User: The target is a protein-tyrosine-phosphatase from Edaphobacter modestus.

Target sequence: MLFVCEHGNVKSLMAASYFNQLAQELRLPFRAVSRGIAPDSTTVPPAIIQGLRADGFDVSSFHPSAVTSSDVSASQRVITIGTVLPVDAQLASAQPKIEQWNDVPPASVGYGATRDSLKRHIKELVEQLDKR

Starting antibody Fv, numbered sequentially along each chain: VH: DVQLQESGPSLVKPSQTLSLTCSVTGDSVTSIGASWIRKFPGNRLEYMGYVTRNGGTSYNPSLKSRISITRDTSKNQYYLDLNSVTTEDTATYYCANLFLSYWGQGTLVTVSA VL: DIVLTQSPATLSVTPGNSVSLSCRASQSVGGELHWYQQKSHESPRLLIKYADILASGIPSRFRGRGRGTRFRLSINSVETEDFGMYFCQQSQNLLSTFGGGTKLEIK

Structure prediction before any mutation:
């Protein structure tokens, strides 16, 4: 699973963290990673570190990476959060496996609202994964 | 079009095992697993537990010594076994998808001598 | 255990009037609270998911609000088909719990 947001250190990191927690709890054979279209920092914002820590995650050492065509081709599903993949990365998807989440509020409005939106999307995504 | 359907005995004697089957047809809304829920006389709902498609289970602690939830993915069926039943286990039993957005019709099971 | 307390236990209402049902959680469930309707001889039907999102096919007269420990279900202009039981359910844990229910009945 590949989650991609603009910078790779907020929404996509939150999504990957909560996805991996749910997948582990349900004993599903899926794991997720976080990437950015254009990372603008080498670190995670303190508010995001604190919010994820409250839910049992330690992301203080995470460093965002830009998404590559290799990331896309290696992933069963690609989720973009408030962004669009570059054309070359879209072409690396041999089948429609790209899903867009464009209704996730920015974390600057409130961590809780972003988290709740992402967790809902993740449960809906997980419910569909075994249909393939 | 999706259907979940419970089947099994409507009457079980105390101390026996209650065994129910959930059959799923149409689009698979139970692709990651299924849940069992019961409604007692007096309208109290109790979540009993779940099984994932990969065989992971979790059970309500109040039932954990008596309950078993299993599946047969080739038949698209899920099973509930509740051991050593008493009259307090009289309820309508439902199967549902894992996140409870789709429910079967329910089957009333009476535990009586 | 997360305990959900619904109030009132019974609401009597004349069709056309509006009502509000309460669900209180013993600890925070974030937005992980869902509402179900159950009519006589039917299985529960999902009305509201994630506190405030209408489930598919549910009329817009139903509205959910809340976050954390306090949640409400509102029915604007109750119709005769709306009478029955209403349950809240939390999914903060995969082993869910349900509220005790509110009976909506004709006045």
């Amino acid at each position: 699973m590949l989650f991609v947001c603009e910078h790779g250190n907020v929404k996509s990191l939150m999504a990957a963290s909560y996805f991996n927690q749910l997948a582990q709890e349900l004993r599903l054979p899926f794991r997720a990673v976080s990437r950015g279209i254009a990372p603008d920092s080498t670190t995670v914002p303190p508010a995001i570190i604190q919010g994820l820590r409250a839910d049992g995650f330690d992301v203080s050492s995470f460093h965002p990476s830009a998404v590559t065509s290799s990331d896309v081709s290696a992933s069963q599903r690609v989720i973009t959060i408030g962004t669009v993949l570059p054309v070359d990365a879209q072409l690396a998807s041999a089948q429609p496996k790209i899903e867009q989440w464009n209704d996730v509020p920015p974390a600057s409005v409130g961590y809780g609202a972003t988290r709740d939106s992402l967790k809902r999307h993740i449960k809906e995504l997980v419910e569909q994964l075994d249909k393939r | 079009d999706v259907q979940l359907q419970e089947s099994g005995p409507s009457l079980v004697k105390p101390s026996q095992t209650l065994s129910l089957t959930c059959s799923v047809t149409g689009d698979s809304v139970t692709s990651i697993g299924a849940s069992w829920i019961r409604k007692f006389p007096g309208n109290r709902l109790e979540y009993m537990g779940y099984v994932t498609r990969n065989g992971g289970t979790s059970y309500n602690p109040s039932l954990k010594s008596r309950i078993s939830i299993t599946r047969d993915t080739s038949k698209n069926q899920y099973y509930l076994d509740l051991n050593s039943v008493t009259t307090e286990d009289t309820a309508t039993y439902y199967c549902a998808n894992l996140f409870l957005s789709y429910w079967g019709q329910g089957t009333l099971v009476t535990v009586s001598a | 255990d997360i305990v959900l307390t619904q109030s009132p236990a019974t609401l009597s209402v004349t069709p056309g009037n509006s009502v509000s049902l309460s669900c209180r959680a013993s600890q925070s469930v974030g937005g992980e609270l869902h509402w179900y309707q159950q009519k006589s001889h039917e299985s529960p039907r999902l009305l509201i998911k994630y506190a405030d999102i209408l489930a598919s096919g549910i009329p817009s007269r139903f509205r959910g609000r809340g976050r954390g420990t306090r949640f409400r279900l509102s029915i604007n202009s109750v119709e005769t088909e709306d009478f029955g039981m209403y349950f809240c359910q939390q999914s903060q844990n995969l082993l869910s719990t349900f509220g005790g229910g509110t009976k909506l009945e004709i006045k």

Expert: Every structure and binding outcome here comes from prediction rather than measurement.

User: The first design combines heavy S31→N and light E32→Q. The serine rests against target D130, and the glutamate forms a salt bridge with target K123. What happens?

Expert: The modelled interaction gets much weaker, so the start remains the current lead. No reliable pose emerges, and neither replacement can be singled out.

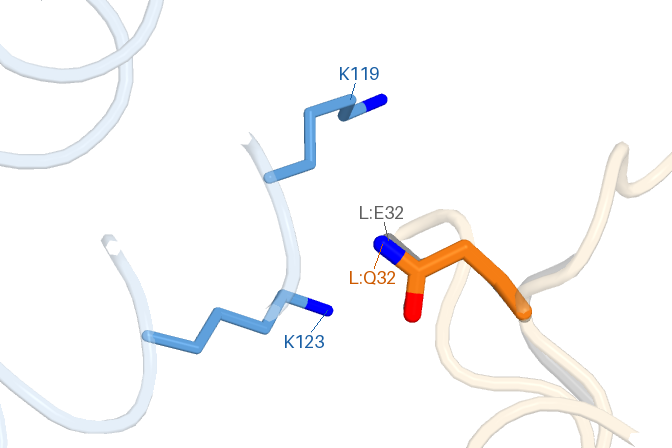
Light E32→Q overlaid on the starting pose near target K119 and K123, with the old side chain gray, the new orange and the target blue. Each close-up shows one of several predicted models, with close polar atoms joined by dashes; only those that persist from model to model count as bonds in the text.

User: Next come heavy I32→R, T52→S and G56→A. In CDR-H1, I32 touches target V126 and D130; in CDR-H2, T52 meets target L26 and G56 grazes target R27.

Expert: Together they strengthen the modelled interaction, making this the current lead. Heavy R32 and S52 hydrogen-bond to the target backbone at E127 and L26 respectively, while heavy A56 lies against target L26 and R27. Elsewhere, light E32 gains a salt bridge to target K119 and heavy N54 loses a hydrogen bond. The new backbone bonds may help, but no replacement is isolated.

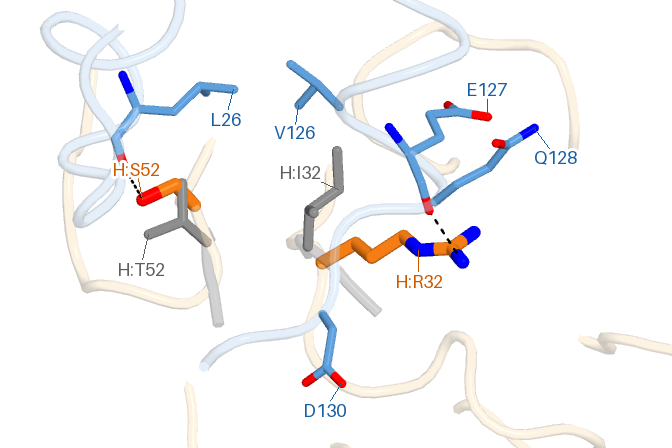
Heavy I32→R and T52→S with target L26, V126, E127 and D130.

User: What about heavy Y50→R with light G31→I? The tyrosine brushes target E25 and L26, and the glycine's backbone hydrogen-bonds to target D116.

Expert: The modelled interaction weakens, and the current lead stays. Heavy R50 contacts target L26, and light I31 trades the hydrogen bond for packing against target D116. Heavy A56 loses target L26 and heavy F99 loses target K123, which may outweigh contacts gained elsewhere.

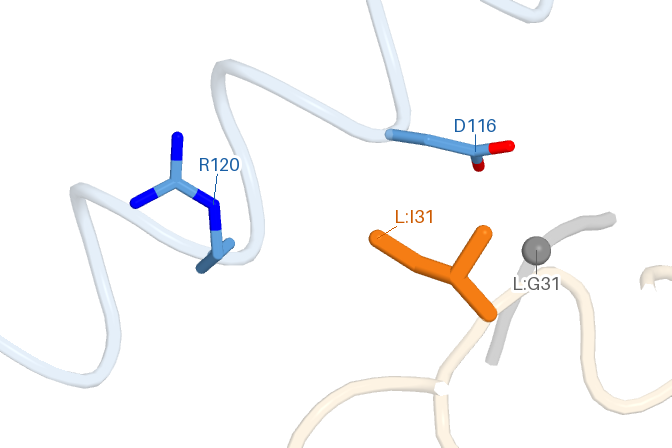
Light G31→I with target D116 and R120.

User: Suppose light G31→I comes with light E32→Q instead? In CDR-L1, the glycine bonds to target D116, and the glutamate pairs with target K119 and K123.

Expert: The modelled interaction gets stronger, and both replacements enter the current lead. Light I31 leans on target D116, while light Q32 packs against target K123 and hydrogen-bonds to it. A neutral amide apparently serves here without salt bridges. Each replacement also appears in a weaker design, so context seems to matter.

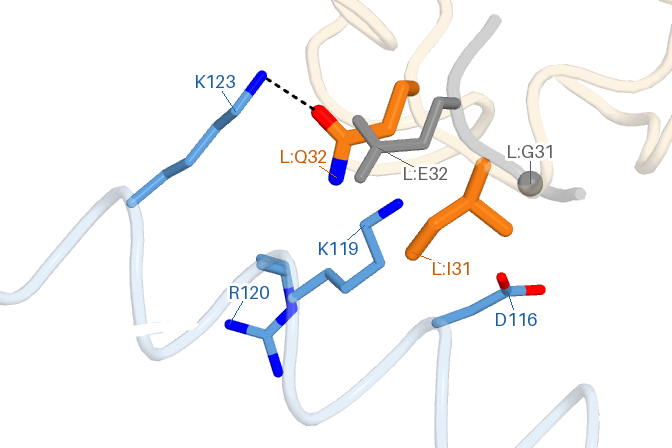
Light G31→I and E32→Q with target D116, K119, R120 and K123.

User: And light Q32→Y, changing the glutamine that bonds to target K123?

Expert: That gives a far weaker modelled interaction, with no dependable pose. The aromatic ring is probably too bulky or rigid to meet the lysine as glutamine does.

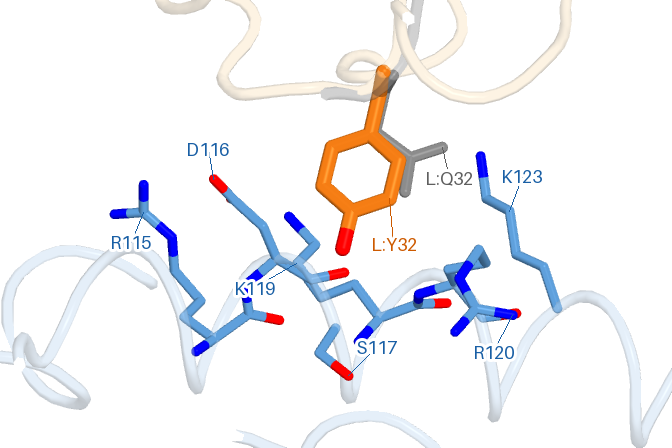
Light Q32→Y overlaid on the earlier pose near target D116, K119, R120 and K123.

User: Back on the current lead, consider heavy Y50→H, A56→S and F99→L. Y50 skims target E25 and L26, A56 touches target L26 and R27, and F99, in CDR-H3, lies against target K123 and E127.

Expert: The modelled interaction weakens sharply, leaving the pose uncertain. Leucine may cover the lysine and glutamate carbon chains less well than phenylalanine, though either other replacement could be responsible.

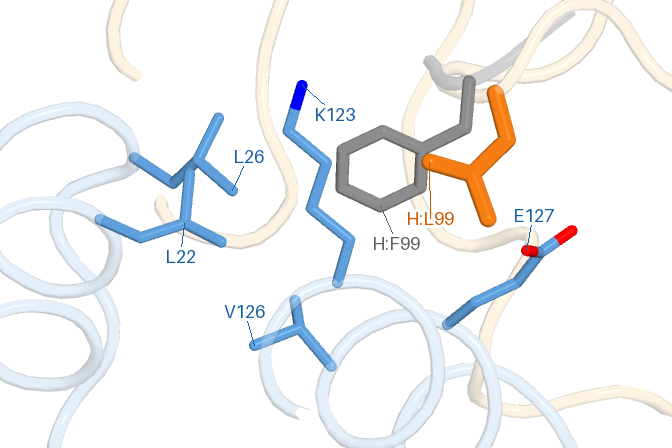
Heavy F99→L overlaid on the earlier pose near target K123, V126 and E127.

User: How do heavy S101→Y and light Y50→N fare? The CDR-H3 serine hydrogen-bonds to target E127, and the CDR-L2 tyrosine rests on target R120.

Expert: The modelled interaction is much weaker, and the antibody cannot be placed reliably. Crowding near target E127 and lost packing at target R120 are both plausible causes.

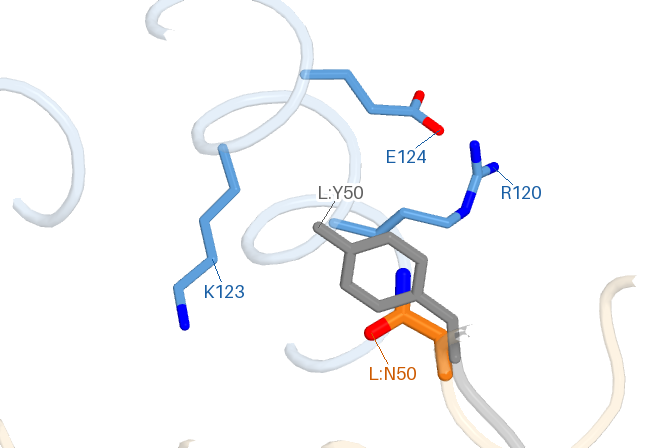
Light Y50→N overlaid on the earlier pose near target R120, K123 and E124.

User: What does heavy S101→R do alone, in place of the serine bonded to target E127?

Expert: It greatly weakens the modelled interaction, with no trustworthy pose. Although arginine complements glutamate's charge, this spot seems to suit a small hydrogen-bond donor.

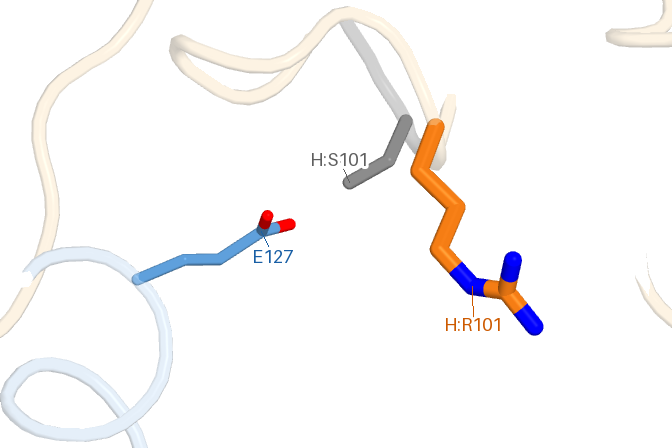
Heavy S101→R overlaid on the earlier pose near target E127.

User: Take heavy S28→Y, S31→A and F99→N. S28 has no consistent target contact, S31 now only grazes target D130, and F99 covers target K123 and E127.

Expert: A much weaker modelled interaction results, without a settled pose. Losing the phenylalanine's broad nonpolar face is a reasonable suspect, but the CDR-H1 replacements may contribute.

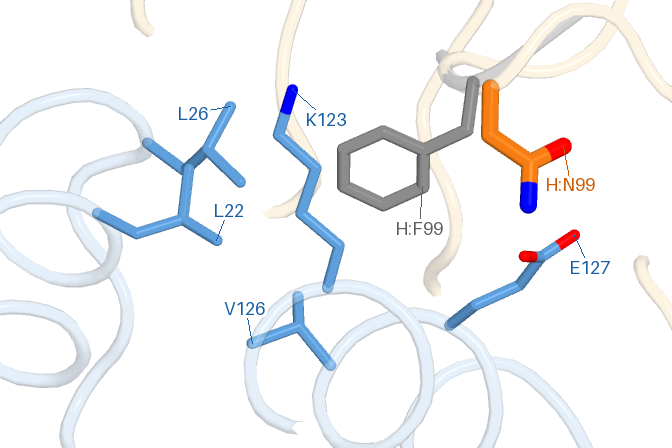
Heavy F99→N overlaid on the earlier pose near target K123, V126 and E127.

User: What if CDR-H3 takes heavy L98→F, F99→V and S101→R? L98 touches target L26, F99 meets target K123 and E127, and S101 bonds to that same glutamate.

Expert: The modelled interaction becomes far weaker, and no pose is convincing. Heavy S101→R does that by itself, so this design says little about the other two.

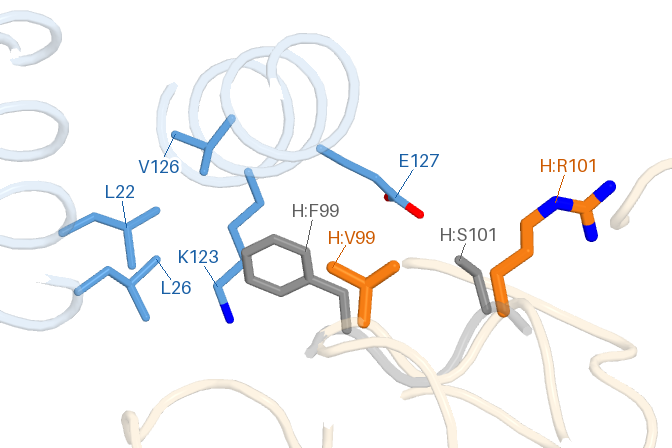
Heavy F99→V and S101→R overlaid on the earlier pose near target L26, K123 and E127.

User: And heavy S31→N alone, where serine just reaches target D130?

Expert: The modelled interaction is essentially unchanged, so the current lead keeps serine. Asparagine also only brushes target D130, suggesting that neither side chain contributes much here.

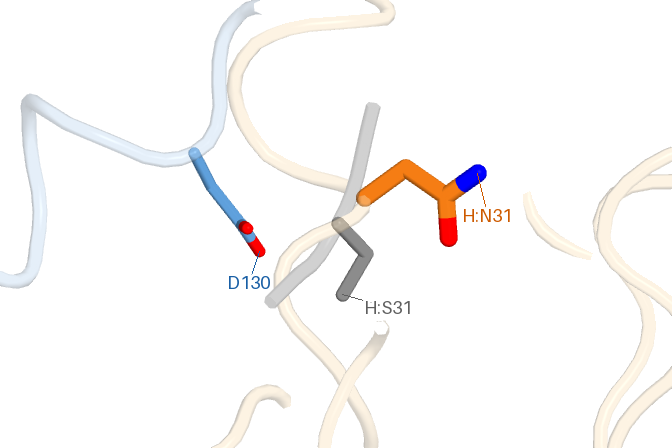
Heavy S31→N with target D130.

User: Heavy S52 sits against target L26 and hydrogen-bonds to its backbone. What follows from S52→R?

Expert: The modelled interaction gets much weaker, with no reliable pose to inspect. Both threonine and serine fit here, so arginine probably lacks room this close to the target backbone.

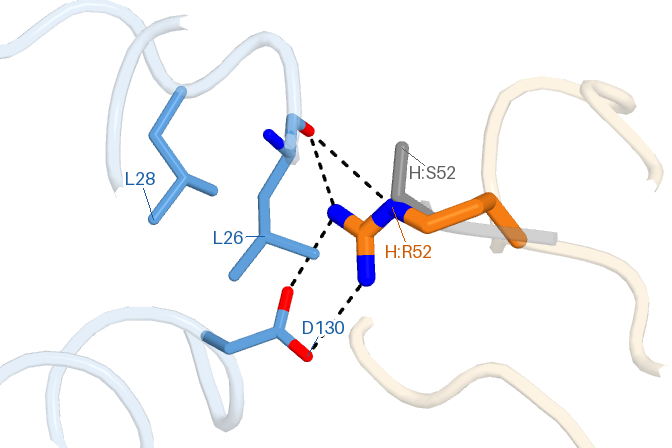
Heavy S52→R with target L26, L28 and D130.

User: How about light Y50→H, swapping the ring that rests on target R120?

Expert: It leaves the modelled interaction far weaker and the pose unresolved. Histidine's smaller, more polar ring may be a poorer partner for arginine, which often lies well against tyrosine.

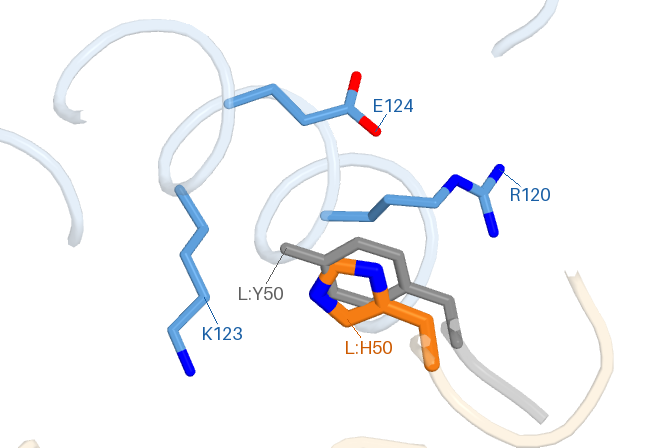
Light Y50→H with target R120, K123 and E124.

User: Consider heavy D27→L, heavy Y50→E and light Q32→W. The aspartate has no lasting target contact, the tyrosine skims target E25 and L26, and the glutamine bonds to target K123.

Expert: The modelled interaction weakens greatly, and no clear pose emerges. Tryptophan may fit poorly at light 32, as tyrosine seems to, and heavy E50 could repel target E25, but these effects cannot be separated.

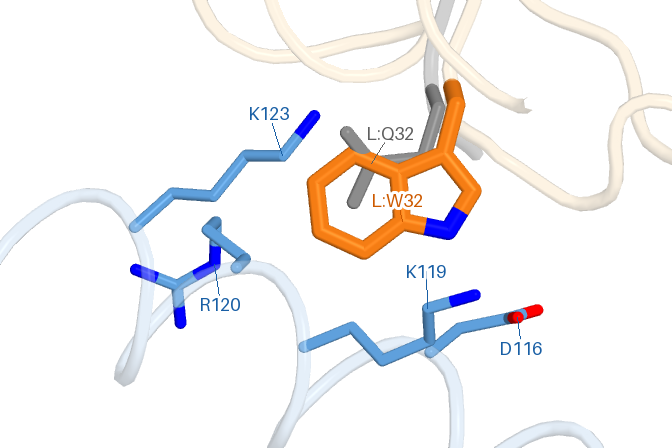
Light Q32→W overlaid on the earlier pose near target D116, K119, R120 and K123.

User: What about heavy N54→G, in CDR-H2, where asparagine lies against target R27?

Expert: The modelled interaction gets stronger, and this becomes the current lead. Glycine scarcely reaches target L26 and R27, but heavy R53 gains a hydrogen bond to the backbone of target L129, and the backbone of heavy G33 gains one to target D130. Removing the side chain may let both loops settle more favorably.

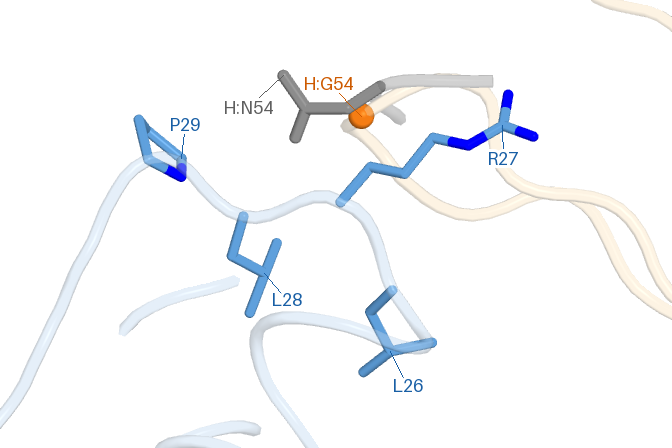
Heavy N54→G with target L26, R27, L28 and P29.

User: Which design is best overall?

Expert: The one carrying heavy I32→R, T52→S, N54→G and G56→A with light G31→I and E32→Q. Its modelled interaction is much stronger than the start's, and its interface is confidently predicted.

Its sequence: VH: DVQLQESGPSLVKPSQTLSLTCSVTGDSVTSRGASWIRKFPGNRLEYMGYVSRGGATSYNPSLKSRISITRDTSKNQYYLDLNSVTTEDTATYYCANLFLSYWGQGTLVTVSA VL: DIVLTQSPATLSVTPGNSVSLSCRASQSVGIQLHWYQQKSHESPRLLIKYADILASGIPSRFRGRGRGTRFRLSINSVETEDFGMYFCQQSQNLLSTFGGGTKLEIK

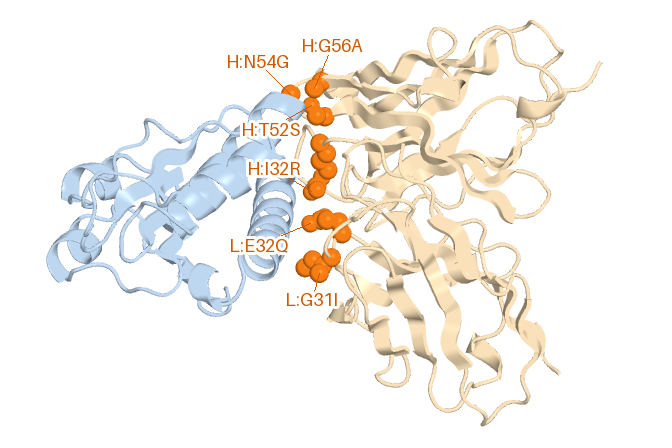
The whole final complex, with the target pale blue, the binder pale orange and side chains that differ from the start as orange spheres.

User: What does this target want from a binder?

Expert: Along the target helix from D116 to E127, the predictions favor aromatic packing and compact hydrogen-bonding groups: light Y50 against target R120, heavy F99 across target K123, V126 and E127, light Q32 bonded to target K123, and heavy S101 bonded to target E127. Light I31 packs against target D116, which pairs with light R67. The case for heavy F99 is less direct, since it never changes alone.

Around target L26, they favor nonpolar contact from heavy L98 and light L94, with small residues at heavy 52, 54 and 56. They argue against arginine at heavy 52 or 101, large aromatics at light 32, and shrinking light Y50.